# Editing a minibinder against the UPF0225 protein Thivi_0852

The target is the bacterial UPF0225 protein Thivi_0852.

Target sequence: MTRQSSTACPCGSGQSYEACCGPFLAGATLPPTAESLMRSRYSAFVRNDVEYLRATWHPATCPRDLAPDASTRWIGLKILSTEAGGPNDGQGSVEFVARYKVQGRAHRLRERSRFVRDEGQWRYLDGELAV

Starting binder: QEELSEEELRRYARIMYRILTMFGGRKSYKIFVREYFEDHDKDISKEDRERIEALVKELIERQ

Computed backbone of the complex, before any changes:
């Protein structure tokens, strides 16, 4: 007897959460590319999964005061471009727009994020906001 | 004419700081503060925006 619940992945891939970011957040497998890590970290922001965010942050750049944030509701992600970050690369970058709401007002954040691969694991390094 | 209290200014600064911390964009906080208000039709005075920016900077520097 099976009981199944399926929701669209918050990262906007068009797949269900369980077929896209879910296995990464659950720790069942590692994201194979910088883009897949970026999508999984966005889903973690949506779900306030601070443990996943910290675990996938490069230790040299991880904020000491990373904490859950109930004031922000994430409402969309669009990947604009990637540079390197493939399954056999050691570095990569992803440019994206994330949309969010604070107190009922919509905002957007555009960032180019850098990623590095350490011992087979992609980690977020840092990012720069763009116009 | 809208004038924000010190309490409201600090609330904005904390929200912006948390978003910046989560995405690692702390070096770009001035751009973030400017863009936050420019994406809305809200009329925020130059003085209030500059005060919020200063408060965000203080939060960043306490790391």
């Amino acid at each position: 007897m099976t009981r199944q619940s399926s929701t669209a992945c918050p990262c906007g891939s068009g797949q269900s959460y369980e077929a896209c970011c879910g296995p990464f957040l659950a720790g069942a497998t590692l994201p194979p590319t910088a883009e897949s890590l970026m999508r999984s970290r966005y889903s973690a922001f949506v779900r306030n999964d601070v443990e996943y965010l910290r675990a996938t942050w490069h230790p040299a750049t991880c904020p000491r005061d990373l904490a859950p944030d109930a004031s922000t509701r994430w409402i969309g992600l669009k990947i604009l471009s990637t540079e390197a970050g493939g399954p056999n690369d050691g570095q990569g970058s992803v440019e994206f727009v994330a949309r969010y709401k604070v107190q009922g007002r919509a905002h957007r954040l555009r960032e180019r994020s850098r990623f590095v691969r350490d011992e087979g694991q992609w980690r977020y390094l840092d990012g720069e906001l763009a116009v | 004419q809208e004038e924000l209290s010190e309490e409201e200014l600090r609330r904005y600064a904390r929200i912006m700081y948390r978003i910046l911390t989560m995405f690692g964009g702390r070096k770009s906080y001035k751009i973030f503060v400017r863009e936050y208000f420019e994406d809305h039709d809200k009329d925020i005075s130059k003085e209030d925006r500059e005060r919020i920016e200063a408060l965000v900077k203080e939060l960043i520097e306490r790391q």

None of these binders has been made or tested, so every structure and outcome here is a prediction.

## 1. What do Lys27Arg and Asp39Gln do?

Lys27Arg with Asp39Gln comes out level with the starting design, which remains the template, the design that new edits are made on. Binder loop position 27 has no lasting target contact with either side chain. In helix 2, Asp39 has none either, while Gln39 rests against the target's His107 and hydrogen bonds to its Arg108 backbone. Binder Asp41 also gains a salt bridge to target Arg105, yet these additions bring no clear predicted benefit.

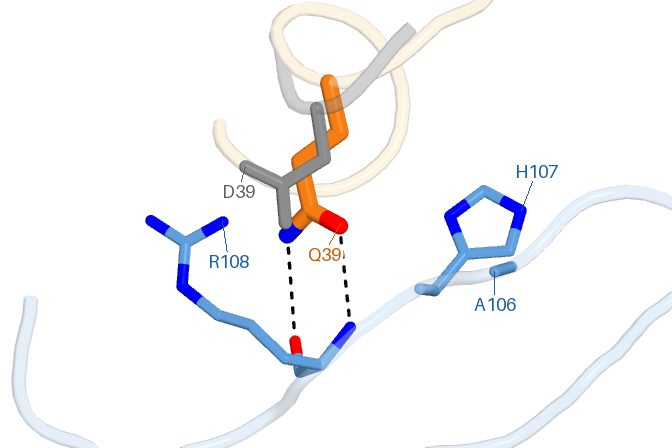
Asp39Gln, with the old side chain in gray, the new in orange, and target Ala106, His107 and Arg108 in blue. Dashes in these pictures mark polar contacts in a single prediction; only those that persist from model to model count as bonds in the text.

## 2. How do Phe23Leu and His40Arg fare?

Phe23Leu and His40Arg tie with the template and are set aside. In helix 1, Phe23 nestles among the target's Phe45, Trp74, Phe96 and Leu109. The smaller leucine loses Phe96 but keeps the others, along with a backbone hydrogen bond to target Tyr124. In helix 2, Arg40 gives up histidine's hydrogen bonds to target Ala106 and His107 and puts a positive charge near target Arg105. The contacts do not explain why this costs so little.

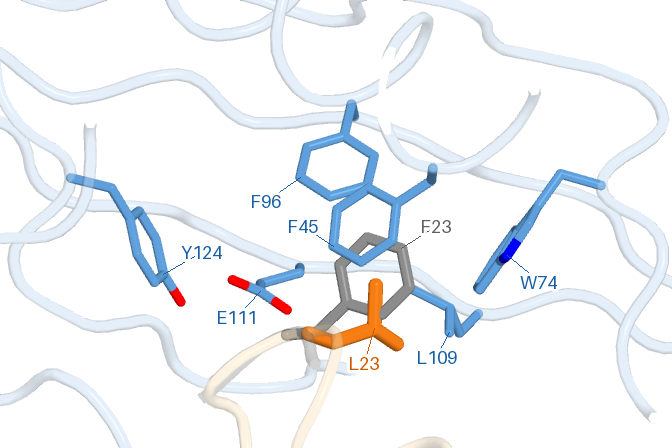
Phe23Leu among target Phe45, Trp74, Phe96, Leu109 and Tyr124.

## 3. What happens with Leu20Ile and Phe32Tyr?

With Leu20Ile and Phe32Tyr, the variant comes out behind in the prediction. Leu20, in binder helix 1, only grazes target Leu129, and isoleucine loses that touch. In helix 2, Tyr32 meets the target's Leu109 and Leu129 just as phenylalanine does. A polar hydroxyl may suit those leucines poorly, or the β-branched isoleucine may suit the helix less well.

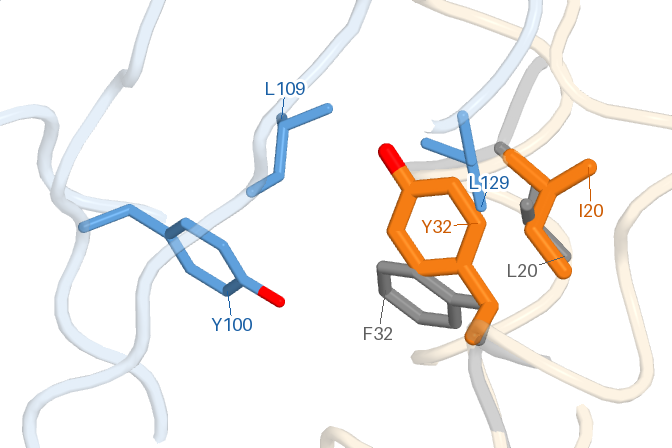
Phe32Tyr and Leu20Ile beside target Tyr100, Leu109 and Leu129.

## 4. What if Asp39Gln is paired with His40Glu?

Asp39Gln plus His40Glu comes out ahead and becomes the template. Gln39 again reaches the target's His107 and Arg108 backbone. Glu40 lacks histidine's bond to the target's Ala106 backbone, but still lies against its Arg105 and His107 and hydrogen bonds to the latter. Binder Phe32 loses touch with target Leu109.

Since Asp39Gln brings no gain alongside Lys27Arg, a negative charge near target Arg105 is a plausible explanation, though the two edits may work together.

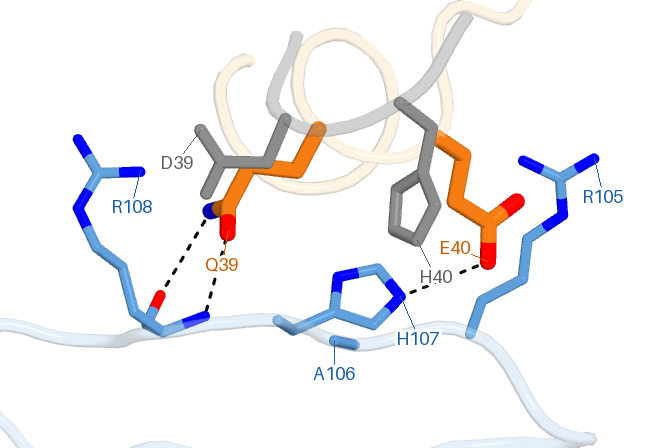
His40Glu and Asp39Gln along target Arg105, Ala106, His107 and Arg108.

## 5. Where do Leu20Phe and Arg26Glu lead?

Leu20Phe and Arg26Glu put the variant behind the template. Despite its size, Phe20 finds no stable partner, losing leucine's light touch on target Leu129. In the binder's loop, Arg26 donates a hydrogen bond to the target's Thr61 backbone, which glutamate does not replace. Either loss could matter.

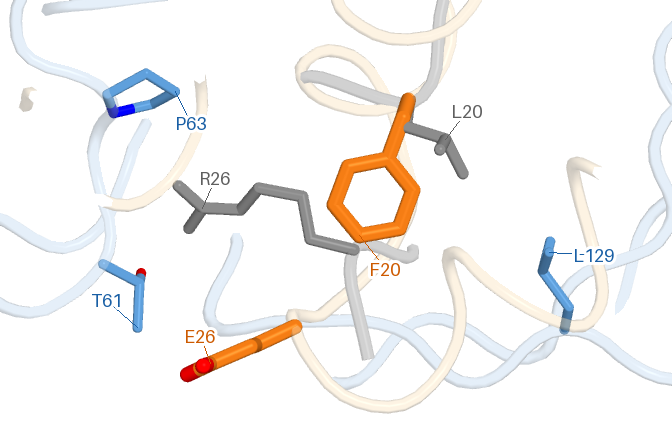
Arg26Glu and Leu20Phe with target Thr61, Pro63 and Leu129.

## 6. What comes of Tyr36Phe and Lys42Arg?

The prediction places Tyr36Phe with Lys42Arg ahead, and both edits join the template. In helix 2, Tyr36 leans on target His107, while Phe36 also reaches target Val102, a nonpolar neighbor that may prefer a ring without a hydroxyl. Binder Tyr12 gains a hydrogen bond to target Gln103. In the loop, the disengaged Lys42 becomes an arginine close to target Arg105. That pairing of like charges offers no obvious advantage, but the edits' effects cannot be separated.

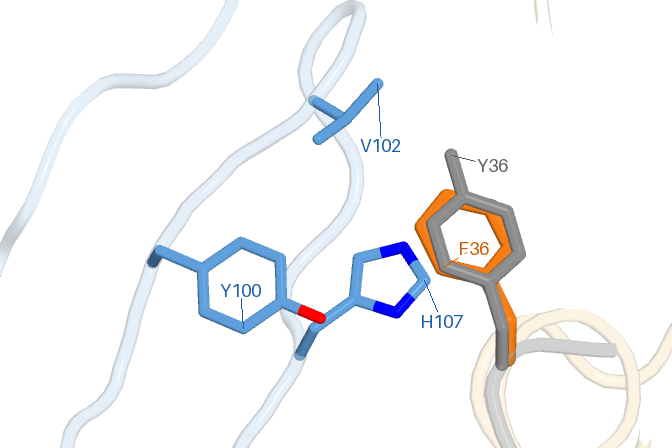
Tyr36Phe next to target Tyr100, Val102 and His107.

## 7. What do Arg11Asp and Ser28Asp change?

Arg11Asp and Ser28Asp leave the prediction about even, so the template stands. In helix 1, Asp11 loses arginine's faint contact with target Gln103. Binder loop residue 28 sits against target Leu129 as either serine or aspartate. Little changes at the interface, which fits the outcome.

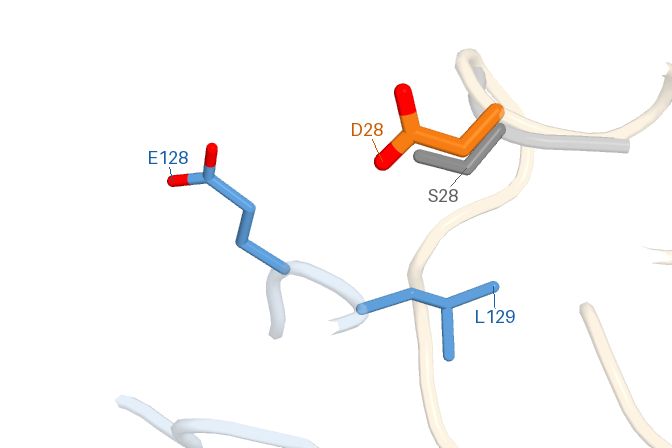
Ser28Asp near target Glu128 and Leu129.

## 8. How do Arg11Trp and Arg26Gln compare with the template?

Arg11Trp with Arg26Gln finishes level and is not kept. Where Arg11 only skims target Gln103, the broad tryptophan ring lies on both that residue and target Val102. Arg26 now just brushes the target's Thr61 and Pro63, and glutamine lets go of them. A gain and a loss may cancel, or neither may matter much.

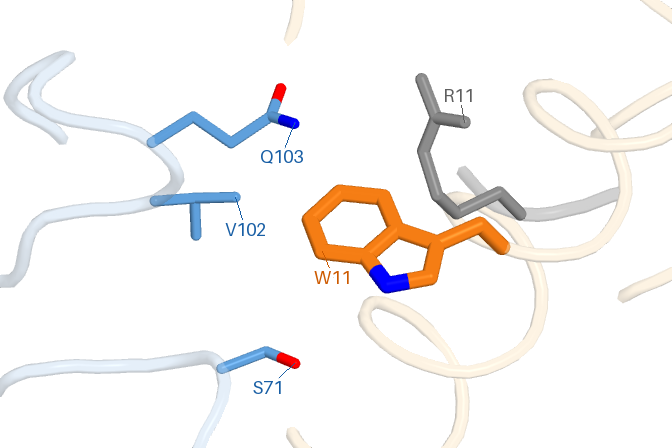
Arg11Trp with target Ser71, Val102 and Gln103.

## 9. What follows from Arg18Asp and Arg62Lys?

Arg18Asp together with Arg62Lys comes out behind. In helix 1, residue 18 trades a hydrogen bond to the target's Asp65 backbone for one to its Asp69 backbone, and touches its Pro68. In helix 3, residue 62 merely shifts a glancing contact from target Arg64 to Asp65.

Binder Tyr12 and Arg14 gain contacts, but binder Tyr17 loses its hold on target Asp65, and binder Glu40 no longer rests on target His107. This acidic target loop may favor a positive neighbor over another acid.

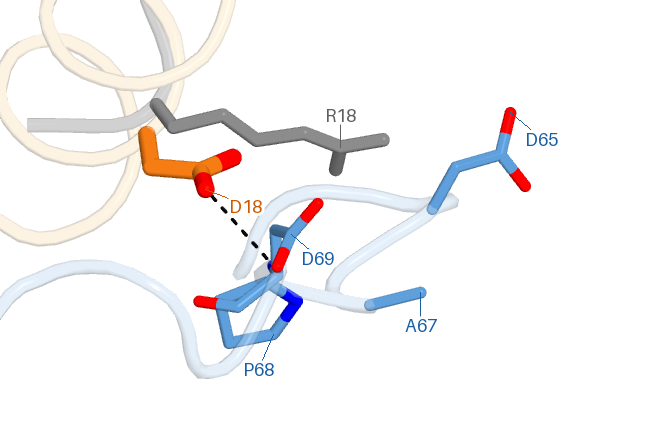
Arg18Asp facing target Asp65, Ala67, Pro68 and Asp69.

## 10. What if Ser28Asp comes with Glu40Met?

The variant carrying Ser28Asp and Glu40Met falls behind in the prediction. Asp28 stays on target Leu129 and adds a hydrogen bond to its backbone. In the current template, Glu40 forms a salt bridge with target Arg105 and a hydrogen bond with target His107. Methionine stays against both and makes a backbone hydrogen bond to Arg105, but loses the carboxylate's interactions. As Ser28Asp is tolerated in variant 7, that loss is the likelier cause.

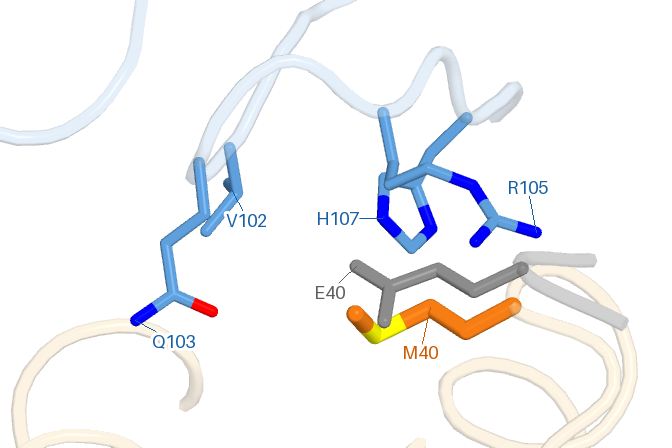
Glu40Met beside target Val102, Gln103, Arg105 and His107.

## 11. How do Gly25Asp and Phe32Trp play out?

Gly25Asp and Phe32Trp land behind the template. Binder loop residue Gly25 lightly touches the target's Glu111, Gly127 and Leu129, whereas aspartate lies against its Glu128. Trp32 keeps phenylalanine's contact with target Leu129 and adds target Tyr100 and Leu109. More contact need not mean a better fit: the indole may be too bulky, or the new acid unwelcome among glutamates.

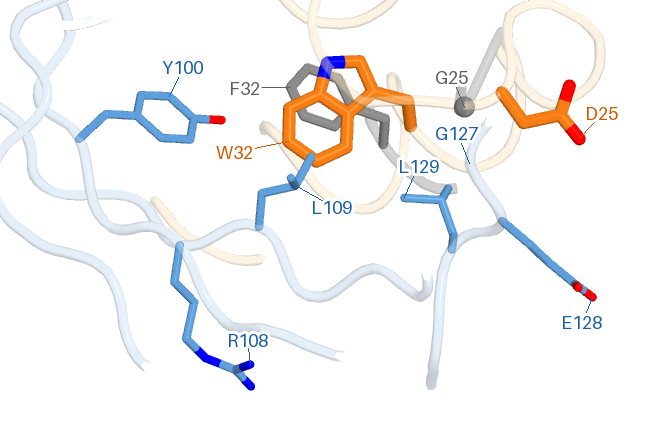
Phe32Trp and Gly25Asp with target Tyr100, Leu109, Gly127, Glu128 and Leu129.

## 12. What is the effect of Arg42Met and Ala54Glu?

Arg42Met with Ala54Glu comes out behind. Methionine removes the like charge near target Arg105 but makes no lasting contact of its own. Position 54, in binder helix 3, stays out of contact before and after. These contacts leave the result unexplained.

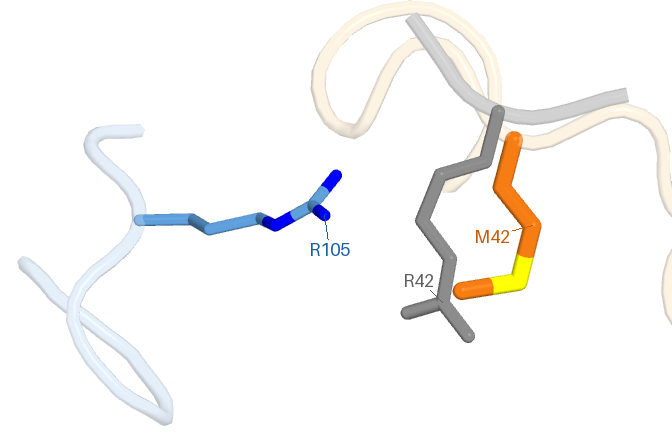
Arg42Met and target Arg105.

## 13. What about Phe32Trp with Arg42Gln?

Phe32Trp and Arg42Gln leave the variant far behind. In the template, Phe32 rests on target Leu129 and Arg42 lies near target Arg105. The edited binder cannot be placed reliably on the target, so its contacts are unknown. Both variants containing Trp32 trail, which casts suspicion on the larger ring, although each carries another edit.

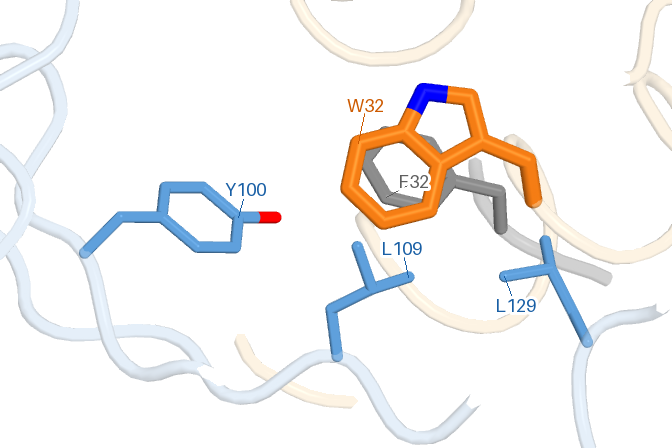
Phe32Trp with target Tyr100, Leu109 and Leu129.

## 14. What do Met22Gly and Gly25Leu do together?

Met22Gly with Gly25Leu comes out far ahead in the prediction and becomes the template. In helix 1, Met22 presses on target Phe45, while glycine only skims the target's Arg41, Phe45, Trp57 and Leu66. Leu25 turns glycine's faint contacts into close packing across the target's Leu109, Glu111, Gly127, Glu128 and Leu129. Binder Arg26 gains a salt bridge to target Asp65, and binder Ile31 reaches target Leu129.

Leucine plausibly fills empty space against the target's strands, while removing methionine may let the helix settle. Neither edit is tried alone, so the credit belongs to the pair.

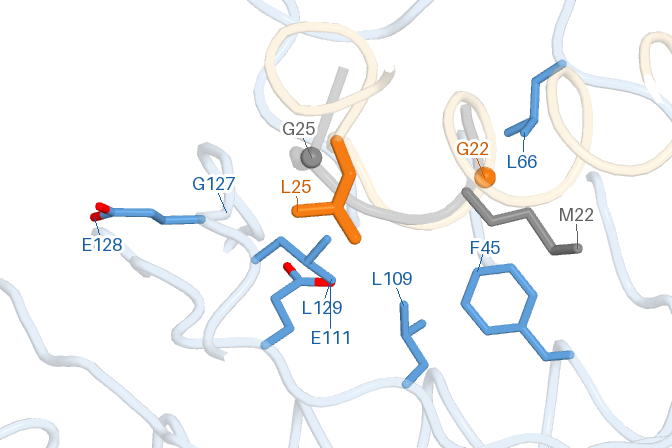
Gly25Leu and Met22Gly amid target Phe45, Leu66, Leu109, Glu111 and Leu129.

## 15. How does Arg11Asp combine with Arg42Met?

Arg11Asp and Arg42Met draw level with the template and are not carried forward. Asp11 again loses a slight touch on target Gln103. Met42 lies against target Arg105, as Arg42 now does, but without the like charge. Elsewhere, binder Tyr12, Ile19 and Phe36 gain packing, while binder Tyr12 and Glu40 lose hydrogen bonds. These changes may balance, and arginine at 42 appears dispensable here.

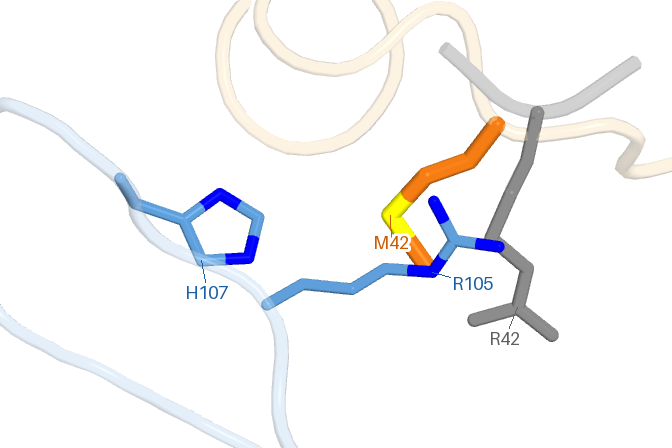
Arg42Met near target Arg105 and His107.

## 16. What results from Thr21Asp and Gly22Lys?

The prediction puts Thr21Asp with Gly22Lys far behind. In helix 1, Asp21 keeps threonine's contact with target Pro63 but brings a negative charge close to target Asp65. Lys22 pushes a long, charged side chain against the target's nonpolar Phe45 and Leu66, which glycine only brushes. Binder Tyr12 also loses its bond to target Gln103. Repulsion, crowding and the cost of burying a charge could all contribute.

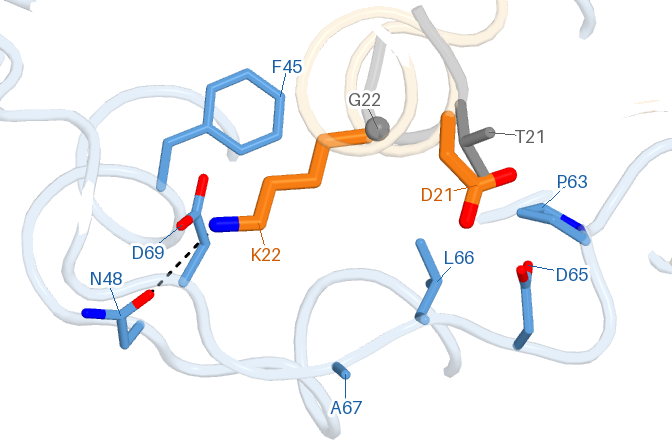
Gly22Lys and Thr21Asp with target Phe45, Pro63, Asp65 and Leu66.

## What does this target want from a binder?

The best design overall is variant 14, which carries Met22Gly, Gly25Leu, Tyr36Phe, Asp39Gln, His40Glu and Lys42Arg. It comes out far ahead of the start, with a confidently predicted interface.

Final binder: QEELSEEELRRYARIMYRILTGFGLRKSYKIFVREFFEQEDRDISKEDRERIEALVKELIERQ

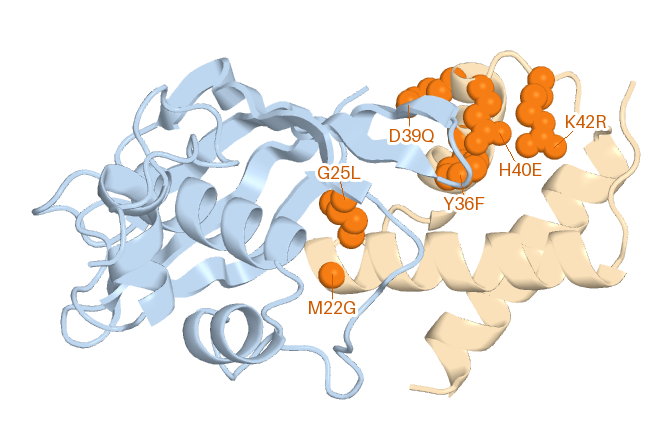
The final complex, with the target in pale blue, the binder in pale orange, and side chains that differ from the start as orange spheres.

The predictions favor a nonpolar center with carefully sized side chains. Binder Phe23 sits among the target's Phe45, Trp74, Phe96 and Leu109, although leucine appears tolerable there. Binder Leu25, Ile31 and Phe32 gather around target Leu129, while binder Ile15, Ile19 and Phe36 cover the patch around target Tyr100 and Val102. The largest advance pairs leucine at 25 with glycine at 22.

Around that center, they favor complementary polar groups. The binder's Tyr17, Arg18, Arg26 and Gln63 engage the target's acidic Asp65 and Asp69. The binder's Gln39 and Glu40 offer hydrogen bonds and a negative charge to the target's basic stretch from Arg105 to Arg108. Binder position 11 seems permissive, and the evidence at 42 is mixed.

The predictions disfavor variants with acids at binder positions 18, 21, 25 or 26, lysine at 22, methionine at 40, isoleucine or phenylalanine at 20, or a side chain larger than phenylalanine at 32. Because the edits come in pairs, each of these cautions is an inference.